Biochemist: The target is an ABM domain-containing protein from a Rubrobacteraceae bacterium: MFARVTQLDVRPERLHEGHREIEEHVIPALRMQVGYSGGLLLANPGGGKMLAVSLWEDEQKMHATDEASHWFRVFGADVTEGTVTDVENYEVYQARLTHPEP

The starting antibody Fv is: VH: EVQLVESGGGLVQPGGSLRLSCAASGFTSSRDSANWVRQAPGKGLEWVSYISANGRETYYADSVKGRFTISRDNAKNSLYLQMNSLRAEDTAVYYCARSHFSFDGGGLTDLITYWGQGTLVTVSS VL: DIVMTQSPLSLPVTPGEPASISCRSSQSLDGGTVVNFLDWYLQKPGQSPQLLIYLVSNRASGVPDRFSGSGSGTDFTLKISRVEAEDVGVYYCMQSLPKYTFGQGTRLEIK

Structure prediction before any mutation:
Amino acid sequence: MFARVTQLDVRPERLHEGHREIEEHVIPALRMQVGYSGGLLLANPGGGKMLAVSLWEDEQKMHATDEASHWFRVFGADVTEGTVTDVENYEVYQARLTHPEP
Amino acid sequence: EVQLVESGGGLVQPGGSLRLSCAASGFTSSRDSANWVRQAPGKGLEWVSYISANGRETYYADSVKGRFTISRDNAKNSLYLQMNSLRAEDTAVYYCARSHFSFDGGGLTDLITYWGQGTLVTVSS
Amino acid sequence: DIVMTQSPLSLPVTPGEPASISCRSSQSLDGGTVVNFLDWYLQKPGQSPQLLIYLVSNRASGVPDRFSGSGSGTDFTLKISRVEAEDVGVYYCMQSLPKYTFGQGTRLEIK
């Protein structure tokens, strides 16, 4: 499993609206991409930086979307009044989520 | 009713500069990205430059990179193209064009949907 | 750079007859997705370009249903089921994966 990690400098006061716009418009489009396996949207406690993580079944499927992912980055920067500062690819060594017992 | 009106075209010598403007009316969306697209006489369309709705992301065709600068003033609903170091091959009608993200076609894309009437730039001795 | 190649470059058509325009890209326009980033524009004589079809097959607002688009990967087609006099102009395909690139254009004329 592979990850594309996009780093944005964002306006902290735009975080909530930006998150809502990404959830409403970007996530549905991502779910239609071949090999998409989920993601994380992270913001630091100060609110001035975000990481958008997309997960992919394999490296080939991740790289097949290199050009198309451009539009997601432009949109994300627009809705956060921010700037894309970095894009890096990673192999996922471990992913584990646990749910609290009711 | 939406309208885009370009201005600032004219005759300029090689190595000279021009600034194109595009005034928009009827556009109230903050999500309109913008483009300059040119058409040399008797030729096809060539994309020149892109600017995002917030003005922070800009892109240029390789043929103009380093010589042209796109900018916008959202308070005036205006788009600009500063053209420096002009060459004969820059002779064209320059269209301003607005685009917006579309989510309808099963994907996310930035569609060029509204075009101005164009302004002629002639680069000649 | 993605190169967009249209054929034919000139297309004379009898009114009421169908027309078909081909567009081929130098690489796949799906971008690893289920959609293809290919749009069609029409430039009527003396006018600015106008959007006709987006993402292969979606008609822009106000475009008559005699216009249809199809294709995937590297091969795309615009069809007009019955050509009318108002359809005269130059048709361009354009890719948006990203940094927009236009085809050379196809001039549709009434013969």
């Amino acid at each position: 499993m592979f990850a594309r990690v996009t780093q944005l400098d964002v306006r902290p006061e735009r975080l909530h609206e930006g998150h809502r716009e990404i959830e409403e418009h970007v996530i549905p489009a991502l779910r239609m991409q071949v090999g998409y396996s989920g993601g994380l949207l992270l913001a630091n406690p100060g609110g001035g930086k975000m990481l958008a993580v997309s997960l992919w079944e394999d490296e080939q499927k991740m790289h097949a979307t290199d050009e198309a992912s451009h539009w997601f980055r432009v949109f994300g920067a627009d809705v956060t009044e921010g700037t894309v500062t970095d894009v890096e690819n990673y192999e996922v060594y471990q992913a584990r989520l646990t749910h609290p017992e009711p | 009713e939406v309208q885009l009106v370009e201005s600032g075209g004219g005759l300029v010598q090689p190595g000279g500069s021009l600034r194109l403007s595009c005034a928009a009316s009827g556009f109230t969306s903050s999500r309109d990205s913008a483009n300059w697209v040119r058409q040399a006489p008797g030729k096809g369309l060539e994309w020149v430059s892109y600017i995002s709705a917030n003005g922070r992301e800009t892109y240029y065709a390789d043929s103009v990179k380093g010589r042209f600068t796109i900018s916008r003033d959202n308070a005036k609903n205006s788009l600009y193209l500063q053209m420096n170091s002009l060459r004969a091959e820059d002779t064209a009608v320059y269209y301003c064009a607005r685009s917006h993200f579309s989510f309808d076609g099963g994907g996310l894309t930035d569609l060029i949907t509204y075009w101005g009437q164009g302004t002629l730039v002639t680069v000649s001795s | 750079d993605i190169v967009m190649t249209q054929s034919p470059l000139s297309l004379p058509v009898t009114p009421g007859e169908p027309a078909s325009i081909s567009c081929r890209s130098s690489q796949s326009l799906d971008g690893g997705t289920v959609v293809n980033f290919l749009d069609w524009y029409l430039q009527k004589p003396g006018q600015s370009p106008q959007l006709l079809i987006y993402l292969v097959s979606n008609r822009a607002s106000g475009v008559p249903d005699r216009f249809s688009g199809s294709g995937s990967g590297t091969d795309f087609t615009l069809k007009i089921s019955r050509v009318e006099a108002e359809d005269v102009g130059v048709y361009y395909c354009m890719q948006s994966l990203p940094k927009y690139t236009f085809g050379q254009g196809t001039r549709l004329e009434i013969k």

How does it sit?

Structural biologist: All structures and binding effects here come from calculation, not experiment. Numbering runs sequentially along each chain; binder residues are marked HC or LC, and unmarked ones are the target's. HC CDR3 covers a hydrophobic helical patch around Trp71, Phe72 and Phe75. HC CDR2 hydrogen-bonds to Asp78, while the LC loops reach Met32, Gln33 and Ala64 through Trp71.

Biochemist: HC Arg56 rests on Gly82, and HC Asp110 on Trp71. What about HC Arg56→Gly with HC Asp110→Phe?

Structural biologist: Predicted binding is reduced. The phenylalanine adds Val74, but the glycine loses touch and nearby HC Asn54 sheds hydrogen bonds. Glycine may loosen that loop.

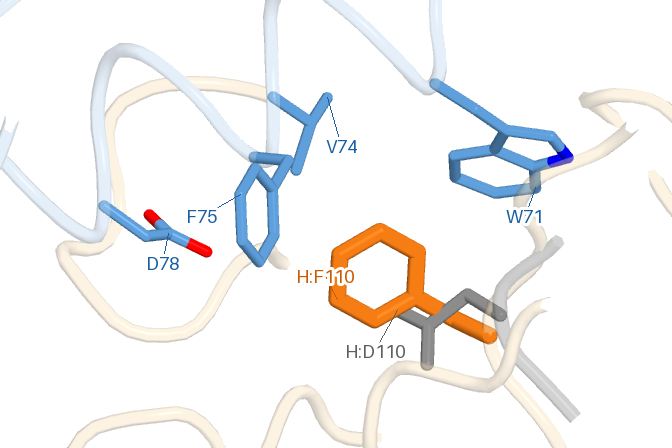
HC Asp110→Phe by Trp71 and Val74, with the old side chain gray, the new orange and target residues blue. Here and below, any dashes link polar atoms that lie close in one sampled model; the text goes by what most predictions agree on, which may be fewer bonds.

Biochemist: HC Leu108 packs against Val26, Trp71, Phe72 and Phe75, while HC Ser52 grazes Val74 and Asp78, and HC Glu57 grazes Thr83 and Val84. And HC Ser52→Asp, HC Glu57→Val and HC Leu108→Ala together?

Structural biologist: Computed binding goes down sharply. The alanine keeps only Phe72, probably underfilling the patch, and the aspartate may repel Asp78.

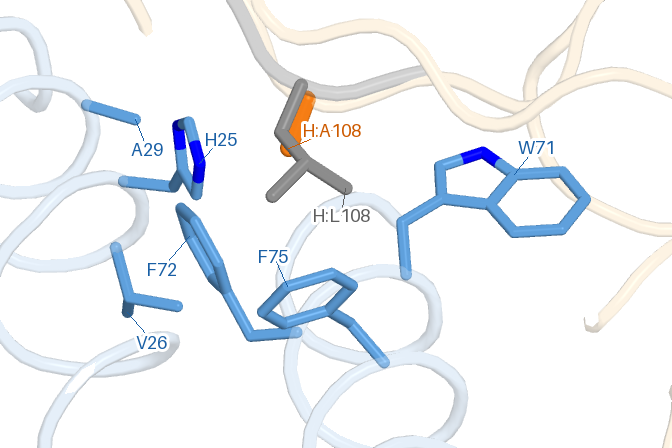
HC Leu108→Ala near Val26, Trp71, Phe72 and Phe75.

Biochemist: HC Arg31 forms a salt bridge with Glu21, and LC Gly32 a backbone hydrogen bond with Ala64. What of HC Arg31→His with LC Gly32→Arg?

Structural biologist: That is expected to hurt badly. The histidine meets Val79 and the arginine pairs with Glu67, but both original links vanish. The LC loop may need glycine's backbone freedom.

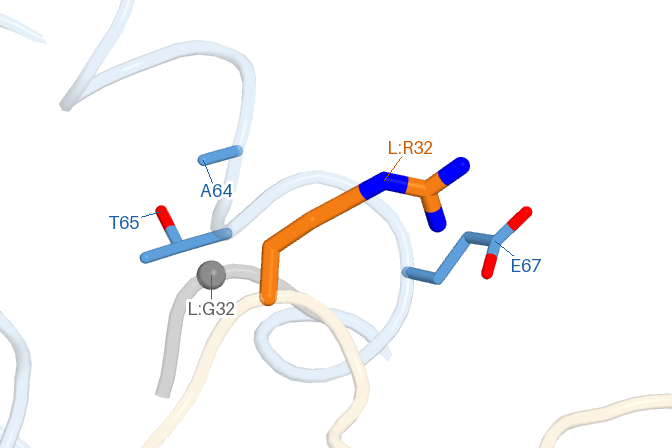
LC Gly32→Arg beside Ala64 and Glu67.

Biochemist: HC Ala53 hydrogen-bonds to Asp78, and HC Asn54 to Ala77 and Asp78. Suppose we combine HC Ala53→Tyr, HC Asn54→His and, in the hydrophobic patch, HC Leu108→Tyr?

Structural biologist: Predicted affinity falls. HC Tyr108 bonds to Gln33 but leaves Val26 and Phe75, and most of the CDR2 hydrogen bonds disappear. The rings may be too bulky.

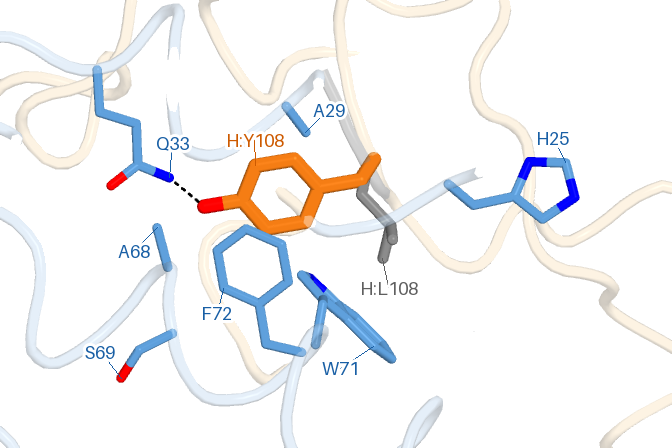
HC Leu108→Tyr among Gln33, Trp71 and Phe72.

Biochemist: HC Tyr59 lies on His70. How does HC Tyr59→Trp fare with HC Arg31→Asp at the salt bridge and HC Leu108→Thr in the patch?

Structural biologist: The trio is predicted to be tolerated, so the baseline stays. The salt bridge goes, and threonine holds just Trp71 and Phe72. The tryptophan spreads onto Trp71 and Val74, perhaps compensating.

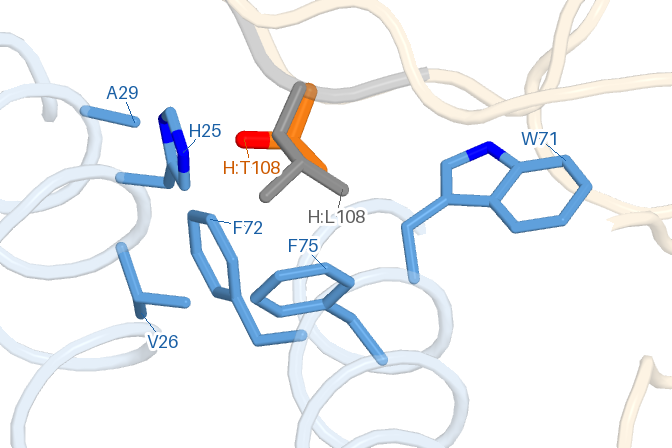
HC Leu108→Thr facing Trp71, Phe72 and Phe75.

Biochemist: HC Phe101 contacts Trp71, Val74 and Phe75, and HC Ser33 brushes Asp78. What about HC Ser33→Val and HC Phe101→Trp, plus HC Tyr59→Phe over His70?

Structural biologist: Computed binding goes down. Both rings keep their partners, but the valine has none and HC Leu108 slips off Trp71. Tryptophan possibly crowds the patch.

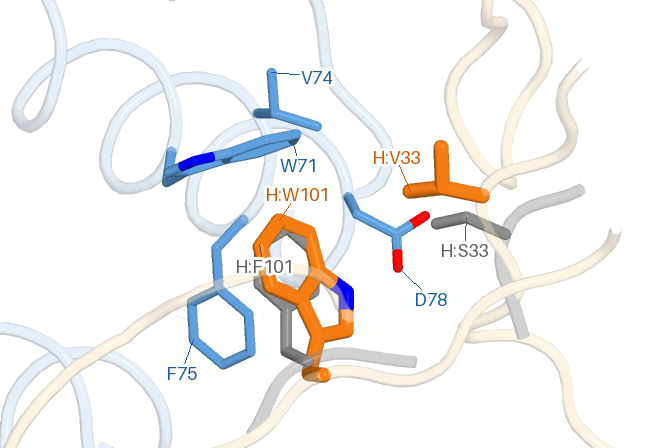
HC Phe101→Trp and HC Ser33→Val near Trp71, Phe75 and Asp78.

Biochemist: HC Phe103 sits against His25 and Phe75. Take HC Phe103→Asn, with HC Asn54→Val by Asp78 and HC Tyr59→Ile by His70.

Structural biologist: Predicted binding is essentially unchanged, and nothing carries forward. The valine keeps a backbone bond to Asp78, and the isoleucine keeps His70. The asparagine bonds to the Glu24 and His25 backbone, which may offset losing Phe75 and the Glu21 salt bridge.

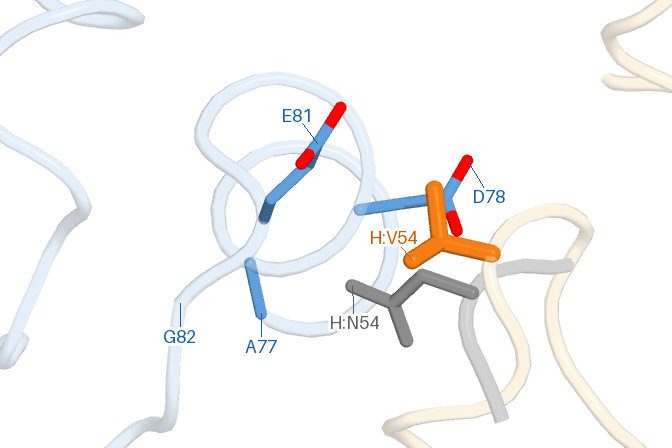
HC Asn54→Val beside Ala77, Asp78 and Glu81.

Biochemist: And HC Glu57→Asn alone, where glutamate skims Thr83 and Val84?

Structural biologist: Predicted affinity holds about level, leaving the baseline in place. Asparagine only skims Ala77 and Gly82, apparently trading one marginal contact for another.

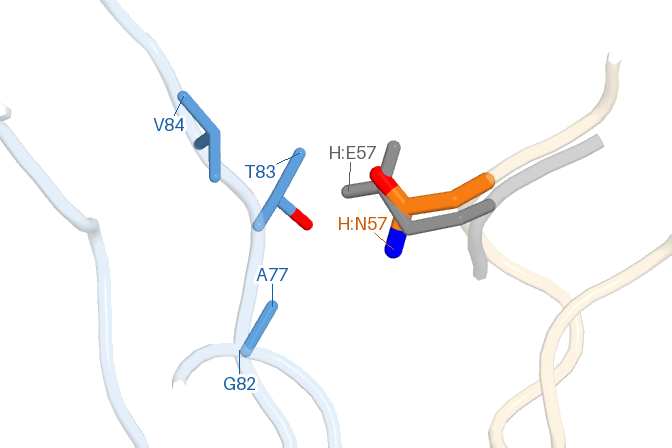
HC Glu57→Asn near Ala77, Gly82, Thr83 and Val84.

Biochemist: HC Gly106 hardly reaches Met32, and LC Leu97 packs against Glu67 and Ala68. What do HC Gly106→Met and LC Leu97→Ile do?

Structural biologist: They are predicted to be very damaging. The methionine gains Met32 as LC Val34 loses it, and the isoleucine drops Ala68. Displacement or awkward branching could be responsible.

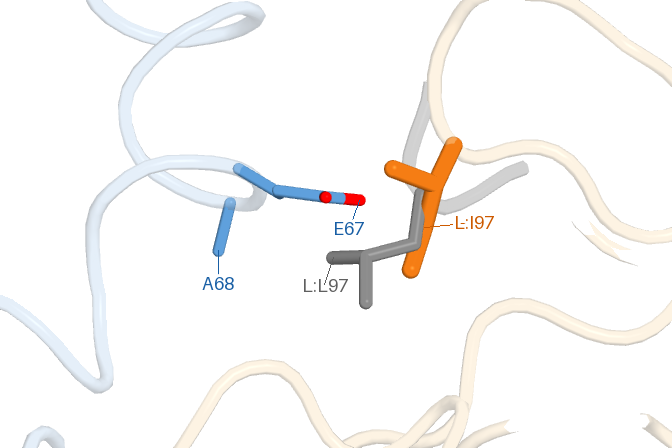
LC Leu97→Ile against Glu67 and Ala68.

Biochemist: What about HC Ser52→Asp near Asp78, with HC Phe103→Leu and HC Leu108→Asp, both at positions touching Phe75?

Structural biologist: Predicted affinity plunges. The mutant has no reliable docked arrangement, so contacts can't explain it. Burying charge among aromatic rings would plausibly be costly, as would placing it beside Asp78.

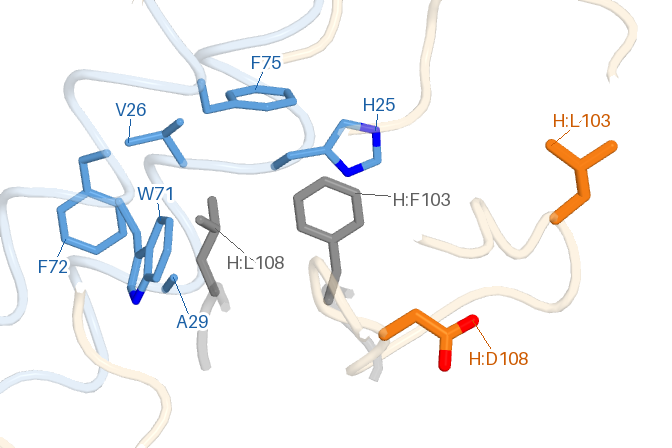
HC Leu108→Asp and HC Phe103→Leu, overlaid on the baseline's pose near His25, Phe72 and Phe75.

Biochemist: LC Lys99 has no lasting partner. Consider LC Lys99→Leu, with HC Asn54→Ser at Ala77 and Asp78, and HC Arg56→Lys at Gly82.

Structural biologist: Predicted binding is improved, making this the baseline. The serine keeps hydrogen bonds to Asp78, the lysine bonds to the Glu81 backbone, and the leucine covers His70. HC Glu57 also gains a bond to the Val84 backbone. CDR2 seems better seated, though no swap can take sole credit.

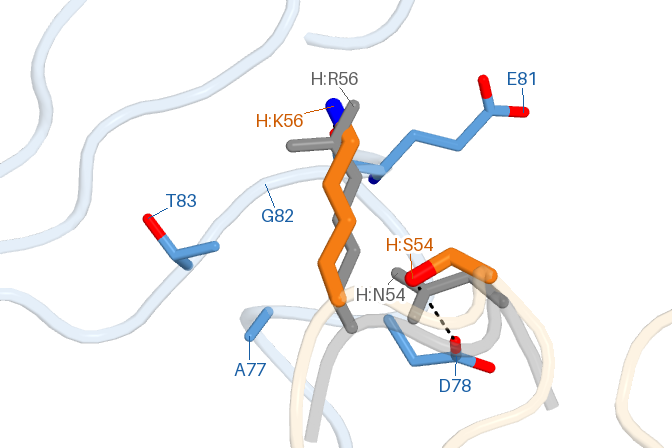
HC Arg56→Lys and HC Asn54→Ser along Asp78, Glu81 and Gly82.

Biochemist: HC Glu57 now holds Ala77 and Val84, HC Tyr59 covers His70 and Val74, and HC Gly105 grazes Met32. What about HC Glu57→Asp, HC Tyr59→Met and HC Gly105→Ser?

Structural biologist: This mutant is expected to hurt binding. Aspartate seems too short for Val84, methionine loses Val74, and serine adds little. Some bonds to Asp78 also disappear.

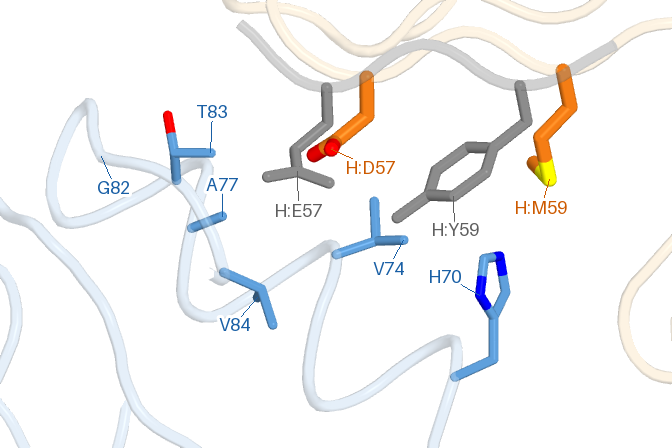
HC Glu57→Asp and HC Tyr59→Met near His70, Val74, Ala77 and Val84.

Biochemist: LC Pro98 rests on Glu67 and His70. What happens with LC Pro98→Asn?

Structural biologist: Computed binding goes up, and the swap is kept. Asparagine retains both contacts and hydrogen-bonds to Glu67, while HC Thr109 gains a bond to Trp71. Proline cannot donate hydrogen bonds, so the amide probably suits that carboxylate better.

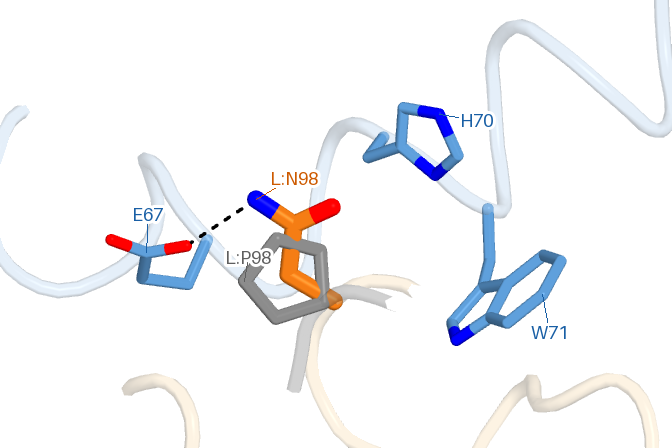
LC Pro98→Asn beside Glu67 and His70.

Biochemist: LC Thr33 touches Gln33 and bonds to the Met32 backbone; LC Ser96 bonds to Trp71 through its own backbone. And LC Thr33→Ser with LC Ser96→Asp?

Structural biologist: The pair is predicted to be advantageous and joins the baseline. The serine trades its hydrogen bond for packing on Met32, the aspartate keeps the Trp71 bond, and HC Phe101 leaves Trp71. These contacts don't explain the gain.

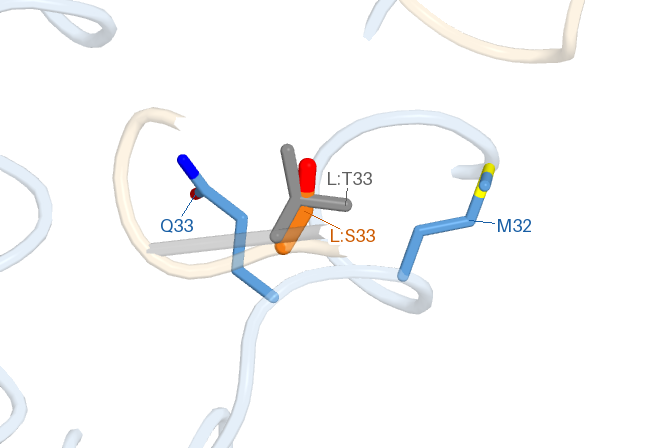
LC Thr33→Ser next to Met32 and Gln33.

Biochemist: HC Phe101 now contacts Val74 and Phe75, LC Leu99 His70, and LC Tyr100 Trp71. How about HC Phe101→Trp, LC Leu99→Pro and LC Tyr100→Leu?

Structural biologist: Predicted binding is greatly reduced. The tryptophan reaches Trp71, but both LC positions lose their partners, which likely outweighs that.

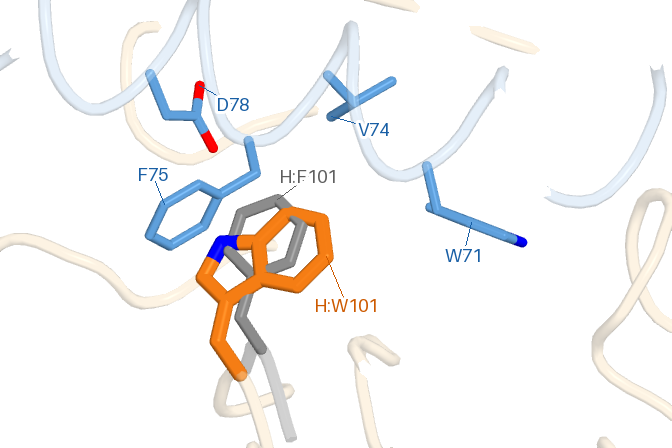
HC Phe101→Trp against Trp71, Val74 and Phe75.

Biochemist: HC Tyr50 packs against Trp71 and Val74, HC Phe103 against His25 and Phe75, and LC Leu97 against Glu67 and Ala68, with a backbone bond to Trp71. What of HC Tyr50→Ala, HC Phe103→His and LC Leu97→Ile?

Structural biologist: Predicted affinity falls steeply. The isoleucine keeps its contacts, but the alanine touches nothing and the histidine loses Phe75. Stripping aromatic cover from the helix is the likely cost.

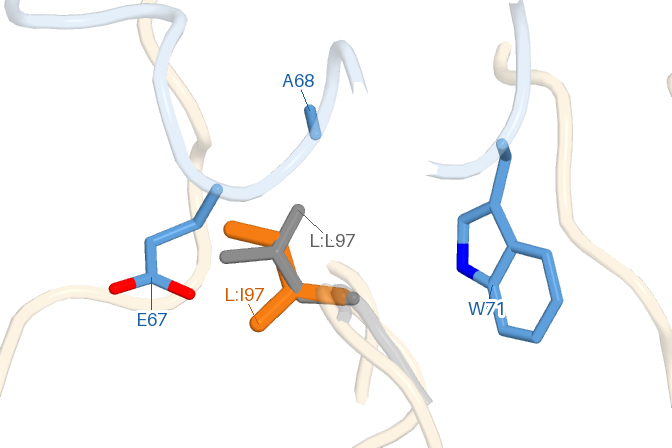
LC Leu97→Ile near Glu67, Ala68 and Trp71.

Biochemist: Which design comes out best?

Structural biologist: The one carrying HC Asn54→Ser, HC Arg56→Lys, LC Thr33→Ser, LC Ser96→Asp, LC Pro98→Asn and LC Lys99→Leu. Its predicted binding is far above the start's, with a confidently modelled interface: VH: EVQLVESGGGLVQPGGSLRLSCAASGFTSSRDSANWVRQAPGKGLEWVSYISASGKETYYADSVKGRFTISRDNAKNSLYLQMNSLRAEDTAVYYCARSHFSFDGGGLTDLITYWGQGTLVTVSS VL: DIVMTQSPLSLPVTPGEPASISCRSSQSLDGGSVVNFLDWYLQKPGQSPQLLIYLVSNRASGVPDRFSGSGSGTDFTLKISRVEAEDVGVYYCMQDLNLYTFGQGTRLEIK

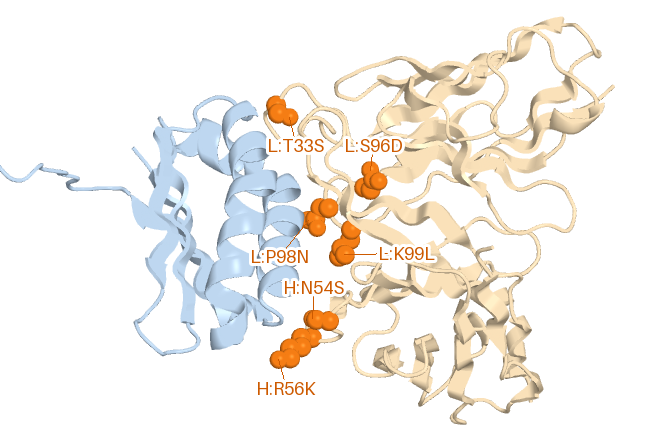
The whole final complex, with the target pale blue, the binder pale orange and changed side chains as orange spheres.

Biochemist: So what does this target want?

Structural biologist: The predictions favor hydrophobic cover over His70, Trp71, Phe72, Val74 and Phe75, from aromatics at HC 50, 59 and 101 and LC 100, and leucines at HC 108 and LC 99. Around that core they favor hydrogen bonding: a small hydroxyl at HC 54 for Asp78, lysine at HC 56 for the Glu81 backbone, glutamate's reach at HC 57 for Val84, and an amide at LC 98 for Glu67, the only gain traced to a single swap. The Glu21 salt bridge looks dispensable.

They disfavor aspartate at HC 52, alanine, tyrosine or aspartate at HC 108, tryptophan at HC 101, isoleucine at LC 97, and large side chains replacing LC Gly32 or HC Gly106. Those warnings all come from combined swaps, so individual blame remains uncertain.